# Substitutions in a minibinder against a DUF2267 domain-containing protein

The target is a DUF2267 domain-containing protein from unclassified Elusimicrobiota, and the sequence may be one domain of it.

Target: MTESSQAHLFDKALAKTRHWLKEIELELGFNNPNDAYRALRAVLHAVRDRLPVKESAELAAQLPIMITGMYYSGWTPVNKPLKTKNLDEFMDTVAAQLPKGMDPLRITRGVIKVLERHVSAGEIKDVRRNFPEHLRQIWDEVPQYTR

Starting design: QEEEEWEELDDIFIEELAWFLEFMRRYKNGKNNPEYVEELRKYKEELTEIIEERREKRRREEDSQ

In silico complex, binder last:
Amino acid sequence: MTESSQAHLFDKALAKTRHWLKEIELELGFNNPNDAYRALRAVLHAVRDRLPVKESAELAAQLPIMITGMYYSGWTPVNKPLKTKNLDEFMDTVAAQLPKGMDPLRITRGVIKVLERHVSAGEIKDVRRNFPEHLRQIWDEVPQYTR
Amino acid sequence: QEEEEWEELDDIFIEELAWFLEFMRRYKNGKNNPEYVEELRKYKEELTEIIEERREKRRREEDSQ
Repeated sequence: MTESSQAHLFDKALAKTRHWLKEIELELGFNNPNDAYRALRAVLHAVRDRLPVKESAELAAQLPIMITGMYYSGWTPVNKPLKTKNLDEFMDTVAAQLPKGMDPLRITRGVIKVLERHVSAGEIKDVRRNFPEHLRQIWDEVPQYTR
Repeated sequence: QEEEEWEELDDIFIEELAWFLEFMRRYKNGKNNPEYVEELRKYKEELTEIIEERREKRRREEDSQ
């Protein structure tokens, strides 16, 4: 049937997207998918806006297609990359999209851990290279003593 | 209830993907990559049909309530 055939074409893409969100739920200790969605969106948008247009497209090429759609939502090439000066400024952009009371550094590191499971190590290295030294600590495992 | 949250997220992702595919069609991947552009056109057409069907289904459910 026409409805069944069209829905079937996207079932795998939607299932992959739900799988990513479930990994984020587990990584961050959430118990609902909307918090995982907001966390993924907040971090991807903050990373996206730190990348030159070409590097942003290279990262996006390794995302599931549904997450690529979310990644580019609200994006414009004008004034990219943003000139985020320090960790606090980067964390403020993440926190702006999160429910109050969430720790944006913990959220950022958790989402990055999930990204590292799915995106090639070479692409992760390329993305990380676009961050100044003090921002690169969001990719490190022991953040509390490097602030 | 939890499945309802997942279905709402599915709808959000489908709508954002439709927007992204139209965005890519308008801005093209810079170097005239026709195979990439044609594949995106096909996905956009399929996604548009799915979004329209999901919206119509919601209208019918609302109208019968």

The 65-residue binder rests mainly on its first helix. Its Trp6 and Phe13 lie around target Leu21, Glu16 pairs with target Arg41, and Trp19, Phe20 and Phe23 cover the target from Thr68 to Trp75. The second helix touches target Phe10 through Leu47 and Ile50. Every structure and outcome here is a computational prediction, with nothing measured at the bench.

## Design 1: F13W + E46W

Binder Phe13 sits among target Thr17, Leu21, Tyr37, Met66 and Met70, while Glu46 has no stable contact. The variant is predicted to lose affinity. No reliable pose emerges. Tryptophan may be too large for the Phe13 pocket, though either substitution could be responsible.

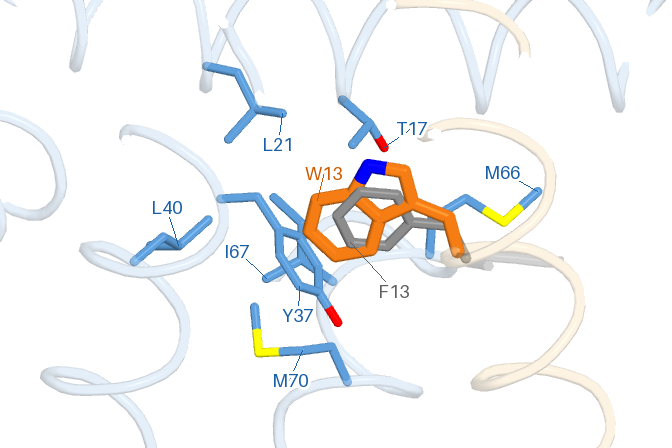
F13W near target Leu21, Tyr37 and Met66, with the old side chain gray, the new one orange and target residues blue. The close-ups each come from a single predicted structure, whose polar contacts are dashed; some don't hold up in repeat predictions, and the text doesn't count them.

## Design 2: L9T + D10Y + I12L + I14M

Binder Leu9 and Ile12 lean on target Tyr37, with Leu9 also on Pro33. Binder Asp10 and Ile14 touch target Leu14, and Asp10 pairs with Arg18. In the model, this variant engages the target less strongly than the starting design. Its placement is uncertain; losing a charge pair and some hydrophobic bulk may both contribute.

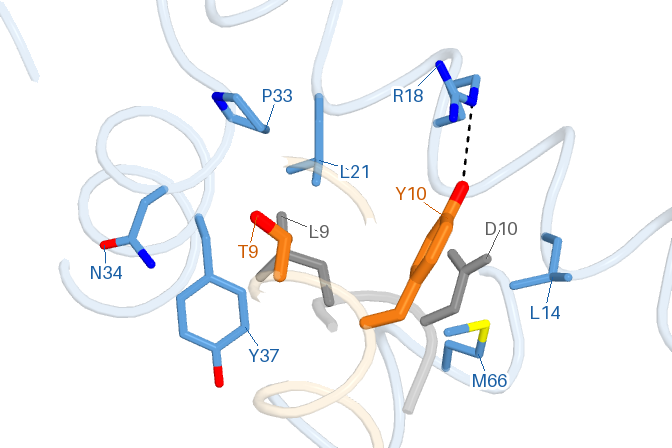
L9T and D10Y near target Leu14, Arg18, Pro33 and Tyr37.

## Design 3: E49D + E53I

Neither glutamate, both on the binder's second helix, holds a lasting target contact. Given these substitutions, the binder is expected to bind about as well as before. The pose shifts, but both positions stay off the target, which probably explains the tolerance. Neither is kept.

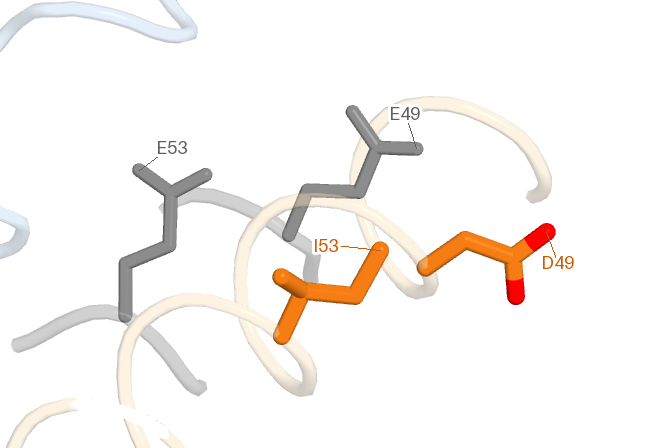
E53I and E49D, with the old binder laid onto the new pose and no target residue close enough to draw.

## Design 4: E3S + E7G + L17K + L47K

Binder Glu3 pairs with target Arg18, which Glu7 grazes. Binder Leu17 rests on target Ile65 and Met66, and Leu47 on Phe10. One would expect this variant to bind more weakly than the starting design. It finds no dependable pose. Lysines on hydrophobic surfaces, a helix-weakening glycine and a lost salt bridge are all plausible costs.

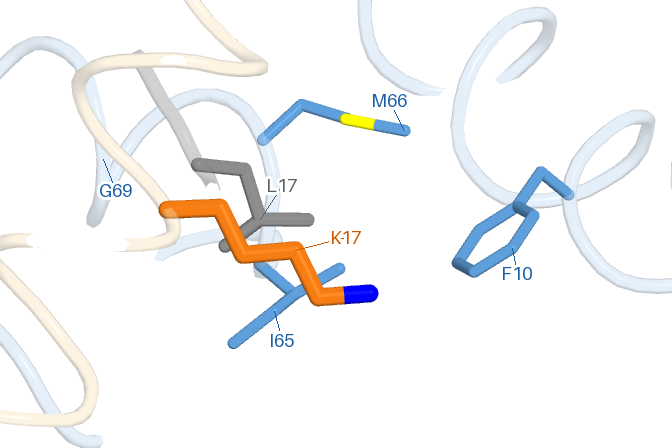
L17K near target Phe10, Ile65 and Met66, with the variant laid onto the earlier design's pose.

## Design 5: E5I + E16D

Binder Glu5 touches target Pro33. Binder Glu16 pairs with target Arg41, lies against Met70 and hydrogen-bonds to Ser73. Against the target, the variant is predicted to perform worse than the starting design. With the pose unresolved, aspartate's shorter reach is only a possible cause.

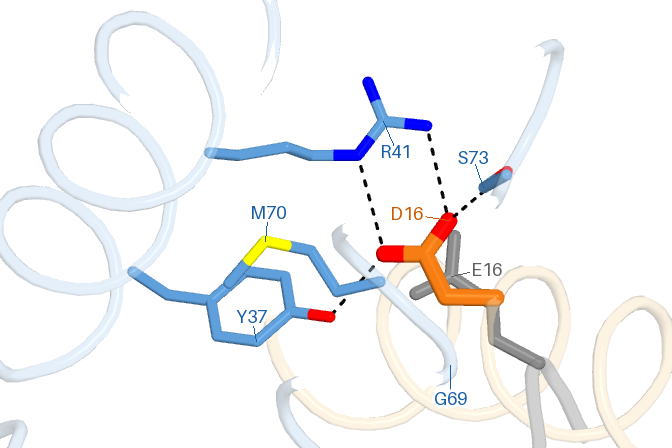
E16D near target Tyr37, Arg41, Met70 and Ser73.

## Design 6: E5L + F20L

Binder Glu5 sits by target Pro33, and Phe20 covers target Thr68, Gly69 and Tyr72. The variant loses predicted affinity and cannot be placed confidently. Leucine may cover the flat surface at Gly69 less well than a ring does.

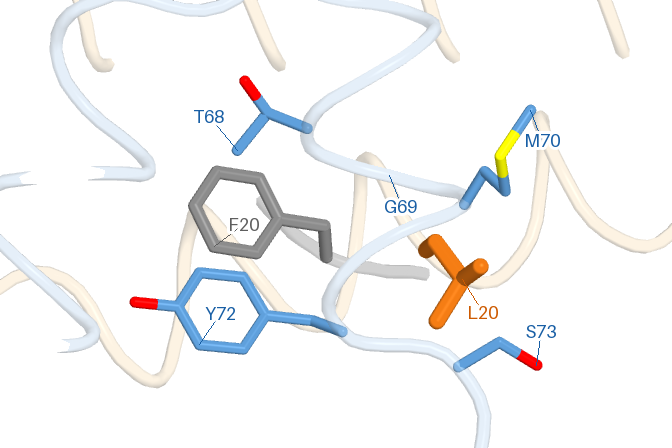
F20L near target Thr68, Gly69 and Tyr72.

## Design 7: E39R + R54Y

Binder Glu39 and Arg54, on the second helix, make no persistent target contact. As modelled, the variant engages the target more strongly than the starting design, and it becomes the working design.

Binder Tyr54 now lies against target Phe10, while Arg39 only brushes target Ala61. Binder Ile14 leaves target Leu14, and Glu16 loses its hydrogen bond to Ser73. The new aromatic pairing is a plausible source of the gain, though it is not tested alone.

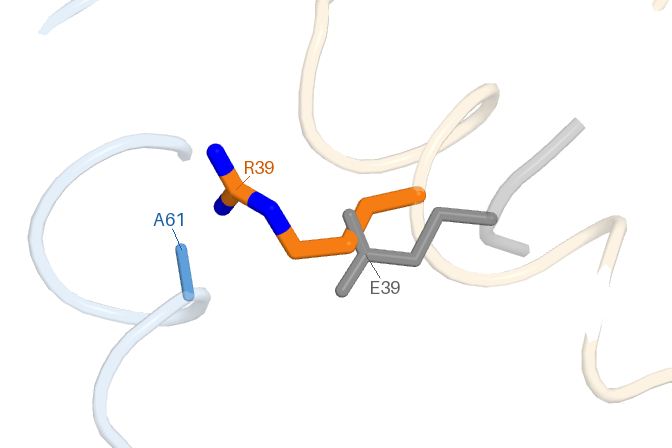
E39R near target Ala61, with the old binder laid onto the new pose.

## Design 8: W6R + Y27R

Binder Trp6 spans target Arg18, Leu21, Lys22 and Pro33, and Tyr27 touches Pro77. With these substitutions, the binder is predicted to bind worse than the working design.

Binder Arg27 still reaches target Pro77, but Arg6 keeps only Arg18, a like charge, and the Glu3 salt bridge disappears. Repulsion and lost ring packing are the likely costs.

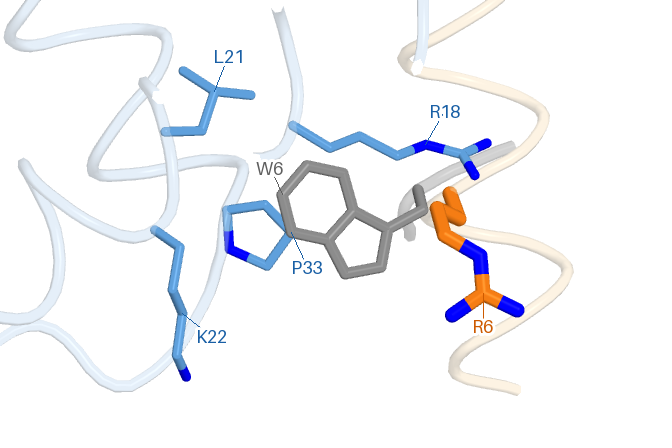
W6R near target Arg18, Leu21, Lys22 and Pro33.

## Design 9: D10E + Y36V

Binder Asp10 touches target Leu14 and pairs with Arg18, while Tyr36 lies on target Ala57 and Tyr72. One would expect this variant to bind far more tightly than the working design, which it replaces.

Binder Glu10 gives up the salt bridge but reaches target Phe10 as well as Leu14. Binder Val36 settles on target Val53, Lys54 and Ala57, Glu35 pairs with Lys54, and Phe23 gains Pro77. The smaller valine may let the second helix seat better, and the longer glutamate may add packing; their shares are unknown.

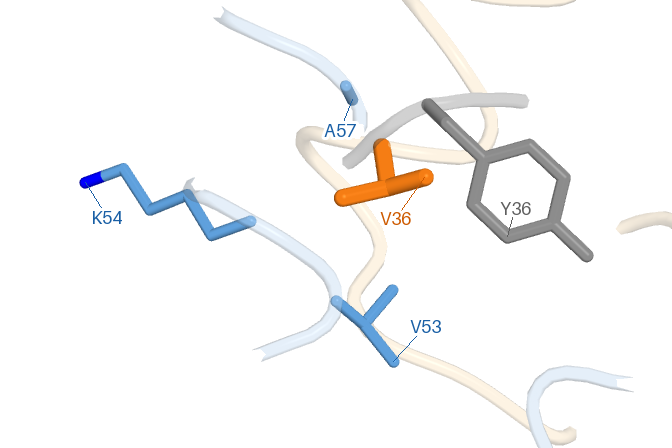
Y36V near target Val53, Lys54 and Ala57, with the old binder laid onto the new pose.

## Design 10: W6F + F13T + Y27N + E53D

Binder Trp6 covers target Arg18, Leu21 and Pro33, Phe13 touches Leu14, Thr17, Tyr37 and Met66, and Tyr27 meets Pro77. Binder Glu53 now hydrogen-bonds to the backbone of target Leu9 and Phe10. The variant's computed performance is far worse than the working design's.

Binder Asp53 preserves those bonds, but Phe6 loses target Leu21, Thr13 keeps only Tyr37, and Asn27 lets go. Shrinking the first helix's aromatic anchors probably matters most.

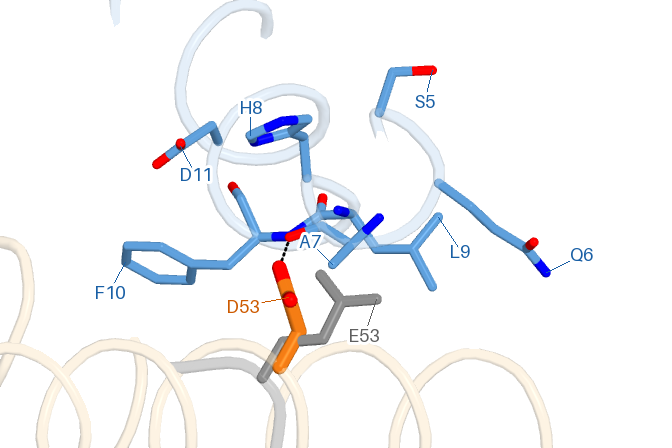
E53D near target His8, Leu9 and Phe10.

## Design 11: E8K + Y27Q + L47F + E49D

Binder Glu8 has no regular target contact, Tyr27 touches target Pro77, Leu47 touches Ile65, and Glu49 touches target Leu9. The variant is predicted to gain affinity, and all these substitutions enter the working design.

Binder Phe47 spreads across target Ile65, Thr68 and Gly69, while Phe20 leaves Thr68. Binder Asp49 stays on target Leu9, and Lys8 and Gln27 are off the target. The new ring may help by covering the surface that glycine leaves open. The Tyr27 contact appears dispensable.

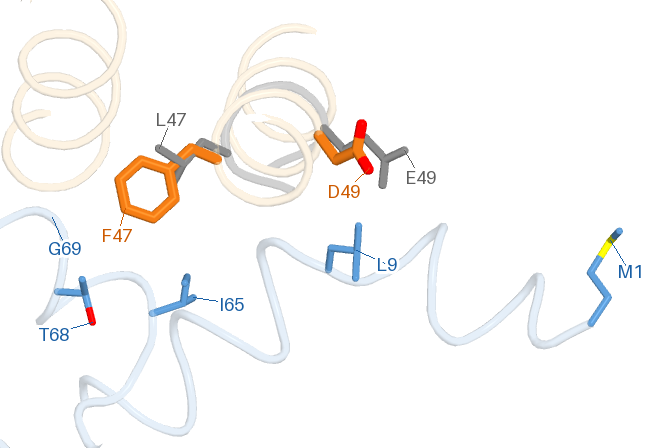
L47F and E49D near target Leu9, Ile65, Thr68 and Gly69.

## Design 12: R39Y + K57E

Binder Arg39 rests on target Lys54 and Ala57, and binder Lys57 on target Phe10. The modelled variant engages the target less strongly than the working design.

Binder Tyr39 adds target Val53, but Glu57 leaves Phe10 and sits near target Asp11. That repulsion may outweigh the added packing.

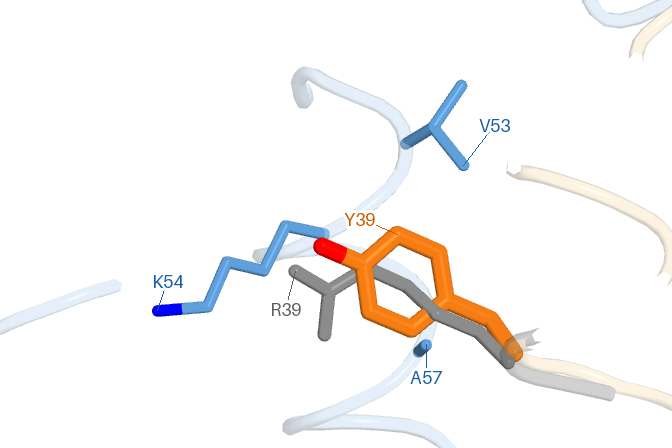
R39Y near target Val53, Lys54 and Ala57.

## Design 13: E35K + I50L

Binder Glu35 touches target Val53, and Ile50 nestles among target Leu9, Phe10 and Ile65. Given this pair, the binder is expected to bind far worse than the working design.

Binder Lys35 only grazes target Ala61, and Leu50 trades Ile65 for Gln6. Binder Trp6 also loses target Pro33. A positive charge may be unwelcome near target Lys54, or leucine's different branching may unsettle the helices.

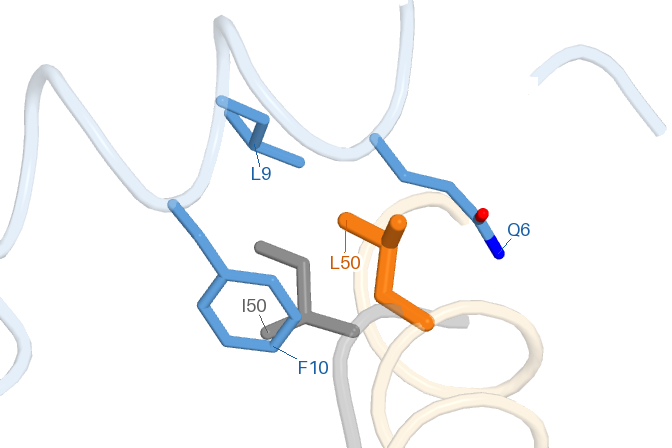
I50L near target Gln6, Leu9 and Phe10, with the old binder laid onto the new pose.

## Design 14: I14L + F20Y + E35Q + Y43E

Binder Ile14 touches target Phe10, Phe20 touches Tyr72, Glu35 touches Val53, and Tyr43 covers Ile65 and Thr68. One would expect this variant to bind much more weakly than the working design.

The pose shifts. Binder Leu14 holds its contact and Tyr20 adds target Thr68 and Gly69, but Gln35 detaches and Glu43 keeps only Ile65. Replacing a ring with a charge beside that isoleucine is one plausible penalty.

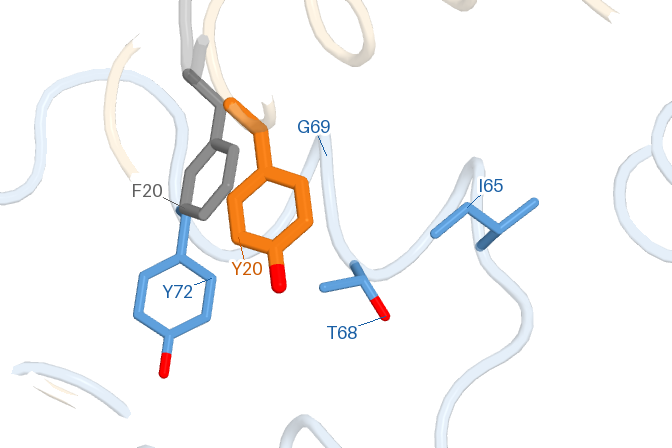
F20Y near target Thr68, Gly69 and Tyr72.

## Design 15: W6R + E16D + Y43N + I50L

Binder Trp6 covers target Leu14, Arg18, Leu21 and Pro33, and Glu16 bonds to Tyr37 and Arg41. Binder Tyr43 and Ile50 share target Ile65. Against the target, the variant is predicted to perform far worse than the working design.

Binder Arg6 again faces target Arg18, and Asn43 scarcely reaches Thr68 and Tyr72. Binder Asp16 retains the salt bridge, though not the Tyr37 bond, and Leu50 gains target Ala13 and Met66. The lost rings explain the result more readily than either conservative substitution.

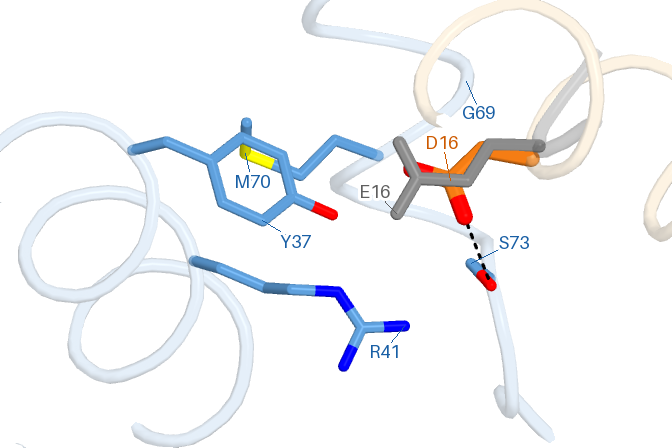
E16D near target Tyr37, Arg41, Met70 and Ser73.

## Design 16: F13V + F47R

Binder Phe13 fills the pocket between target Thr17, Leu21, Tyr37, Met66 and Met70, and Phe47 covers Ile65, Thr68 and Gly69. The variant loses computed affinity relative to the working design.

Binder Val13 reaches only target Tyr37 and Met66. Binder Arg47 exchanges its packing for a hydrogen bond to the backbone of target Ala61, probably too little to repay the lost hydrophobic coverage.

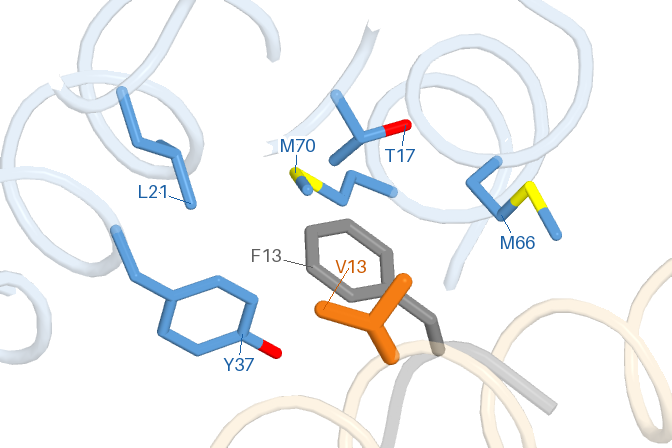
F13V near target Thr17, Leu21, Tyr37, Met66 and Met70.

## Design 17: E5L + L9Y + L17F + L40F

Binder Glu5 and Leu9 touch target Pro33, with Leu9 also on Tyr37. Binder Leu17 skims target Ile65, Met66 and Gly69, and Leu40 meets Tyr72. In the prediction, this variant engages the target far less strongly than the working design.

Binder Tyr9 adds hydrogen bonds to the backbone of target Pro33 and Asn34, and Phe17 rests on Ile65. However, Leu5 hardly reaches Pro33, and both Phe40 and Trp19 lose Tyr72. Crowding is possible, but the contacts do not fully explain so large a drop.

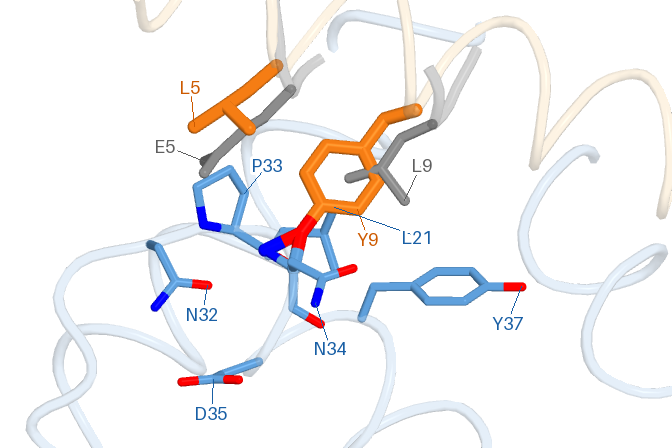
L9Y and E5L near target Pro33, Asn34 and Tyr37.

## The final design

Design 11 is the best overall, carrying E8K + D10E + Y27Q + Y36V + E39R + L47F + E49D + R54Y. It is predicted to bind far better than the starting design, with a confidently modelled interface involving both helices.

Final sequence: QEEEEWEKLEDIFIEELAWFLEFMRRQKNGKNNPEVVERLRKYKEEFTDIIEEYREKRRREEDSQ

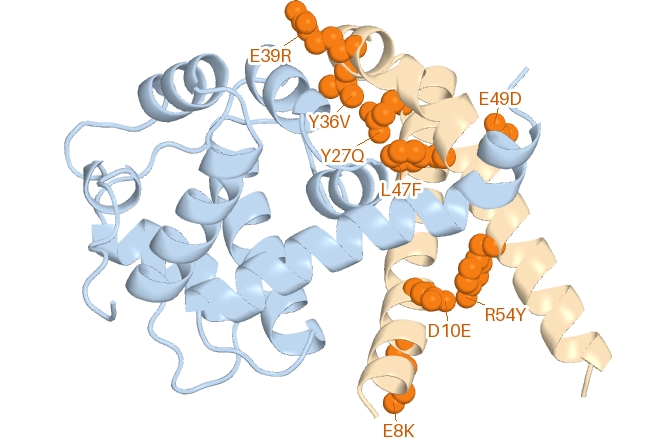
The final complex, with the target pale blue, the binder pale orange and side chains that differ from the start as orange spheres.

## What this target wants from a binder

Substitutions were always made in groups, so single-position preferences are inferences. On the binder's first helix, the predictions favor Trp6 across target Arg18 and Leu21, Phe13 in the pocket by target Tyr37 and Met66, and glutamates at 10 and 16, the latter paired with target Arg41. Binder Trp19, Phe20 and Phe23 provide aromatic cover from target Tyr72 to Pro77.

On the second helix, they favor a small hydrophobic residue at 36 by target Val53, rings at 43 and 47 over target Ile65 and Thr68, and Ile50 and Tyr54 against target Phe10. Binder Glu53 supplies an acidic group to the backbone of target His8 through Phe10.

They disfavor positive charge at binder position 6, negative charge at 57, a larger or smaller side chain at 13, and polar replacements at 43 or 47. Even I50L and E16D appear only in designs predicted to bind worse, so chemical similarity is no assurance of tolerance.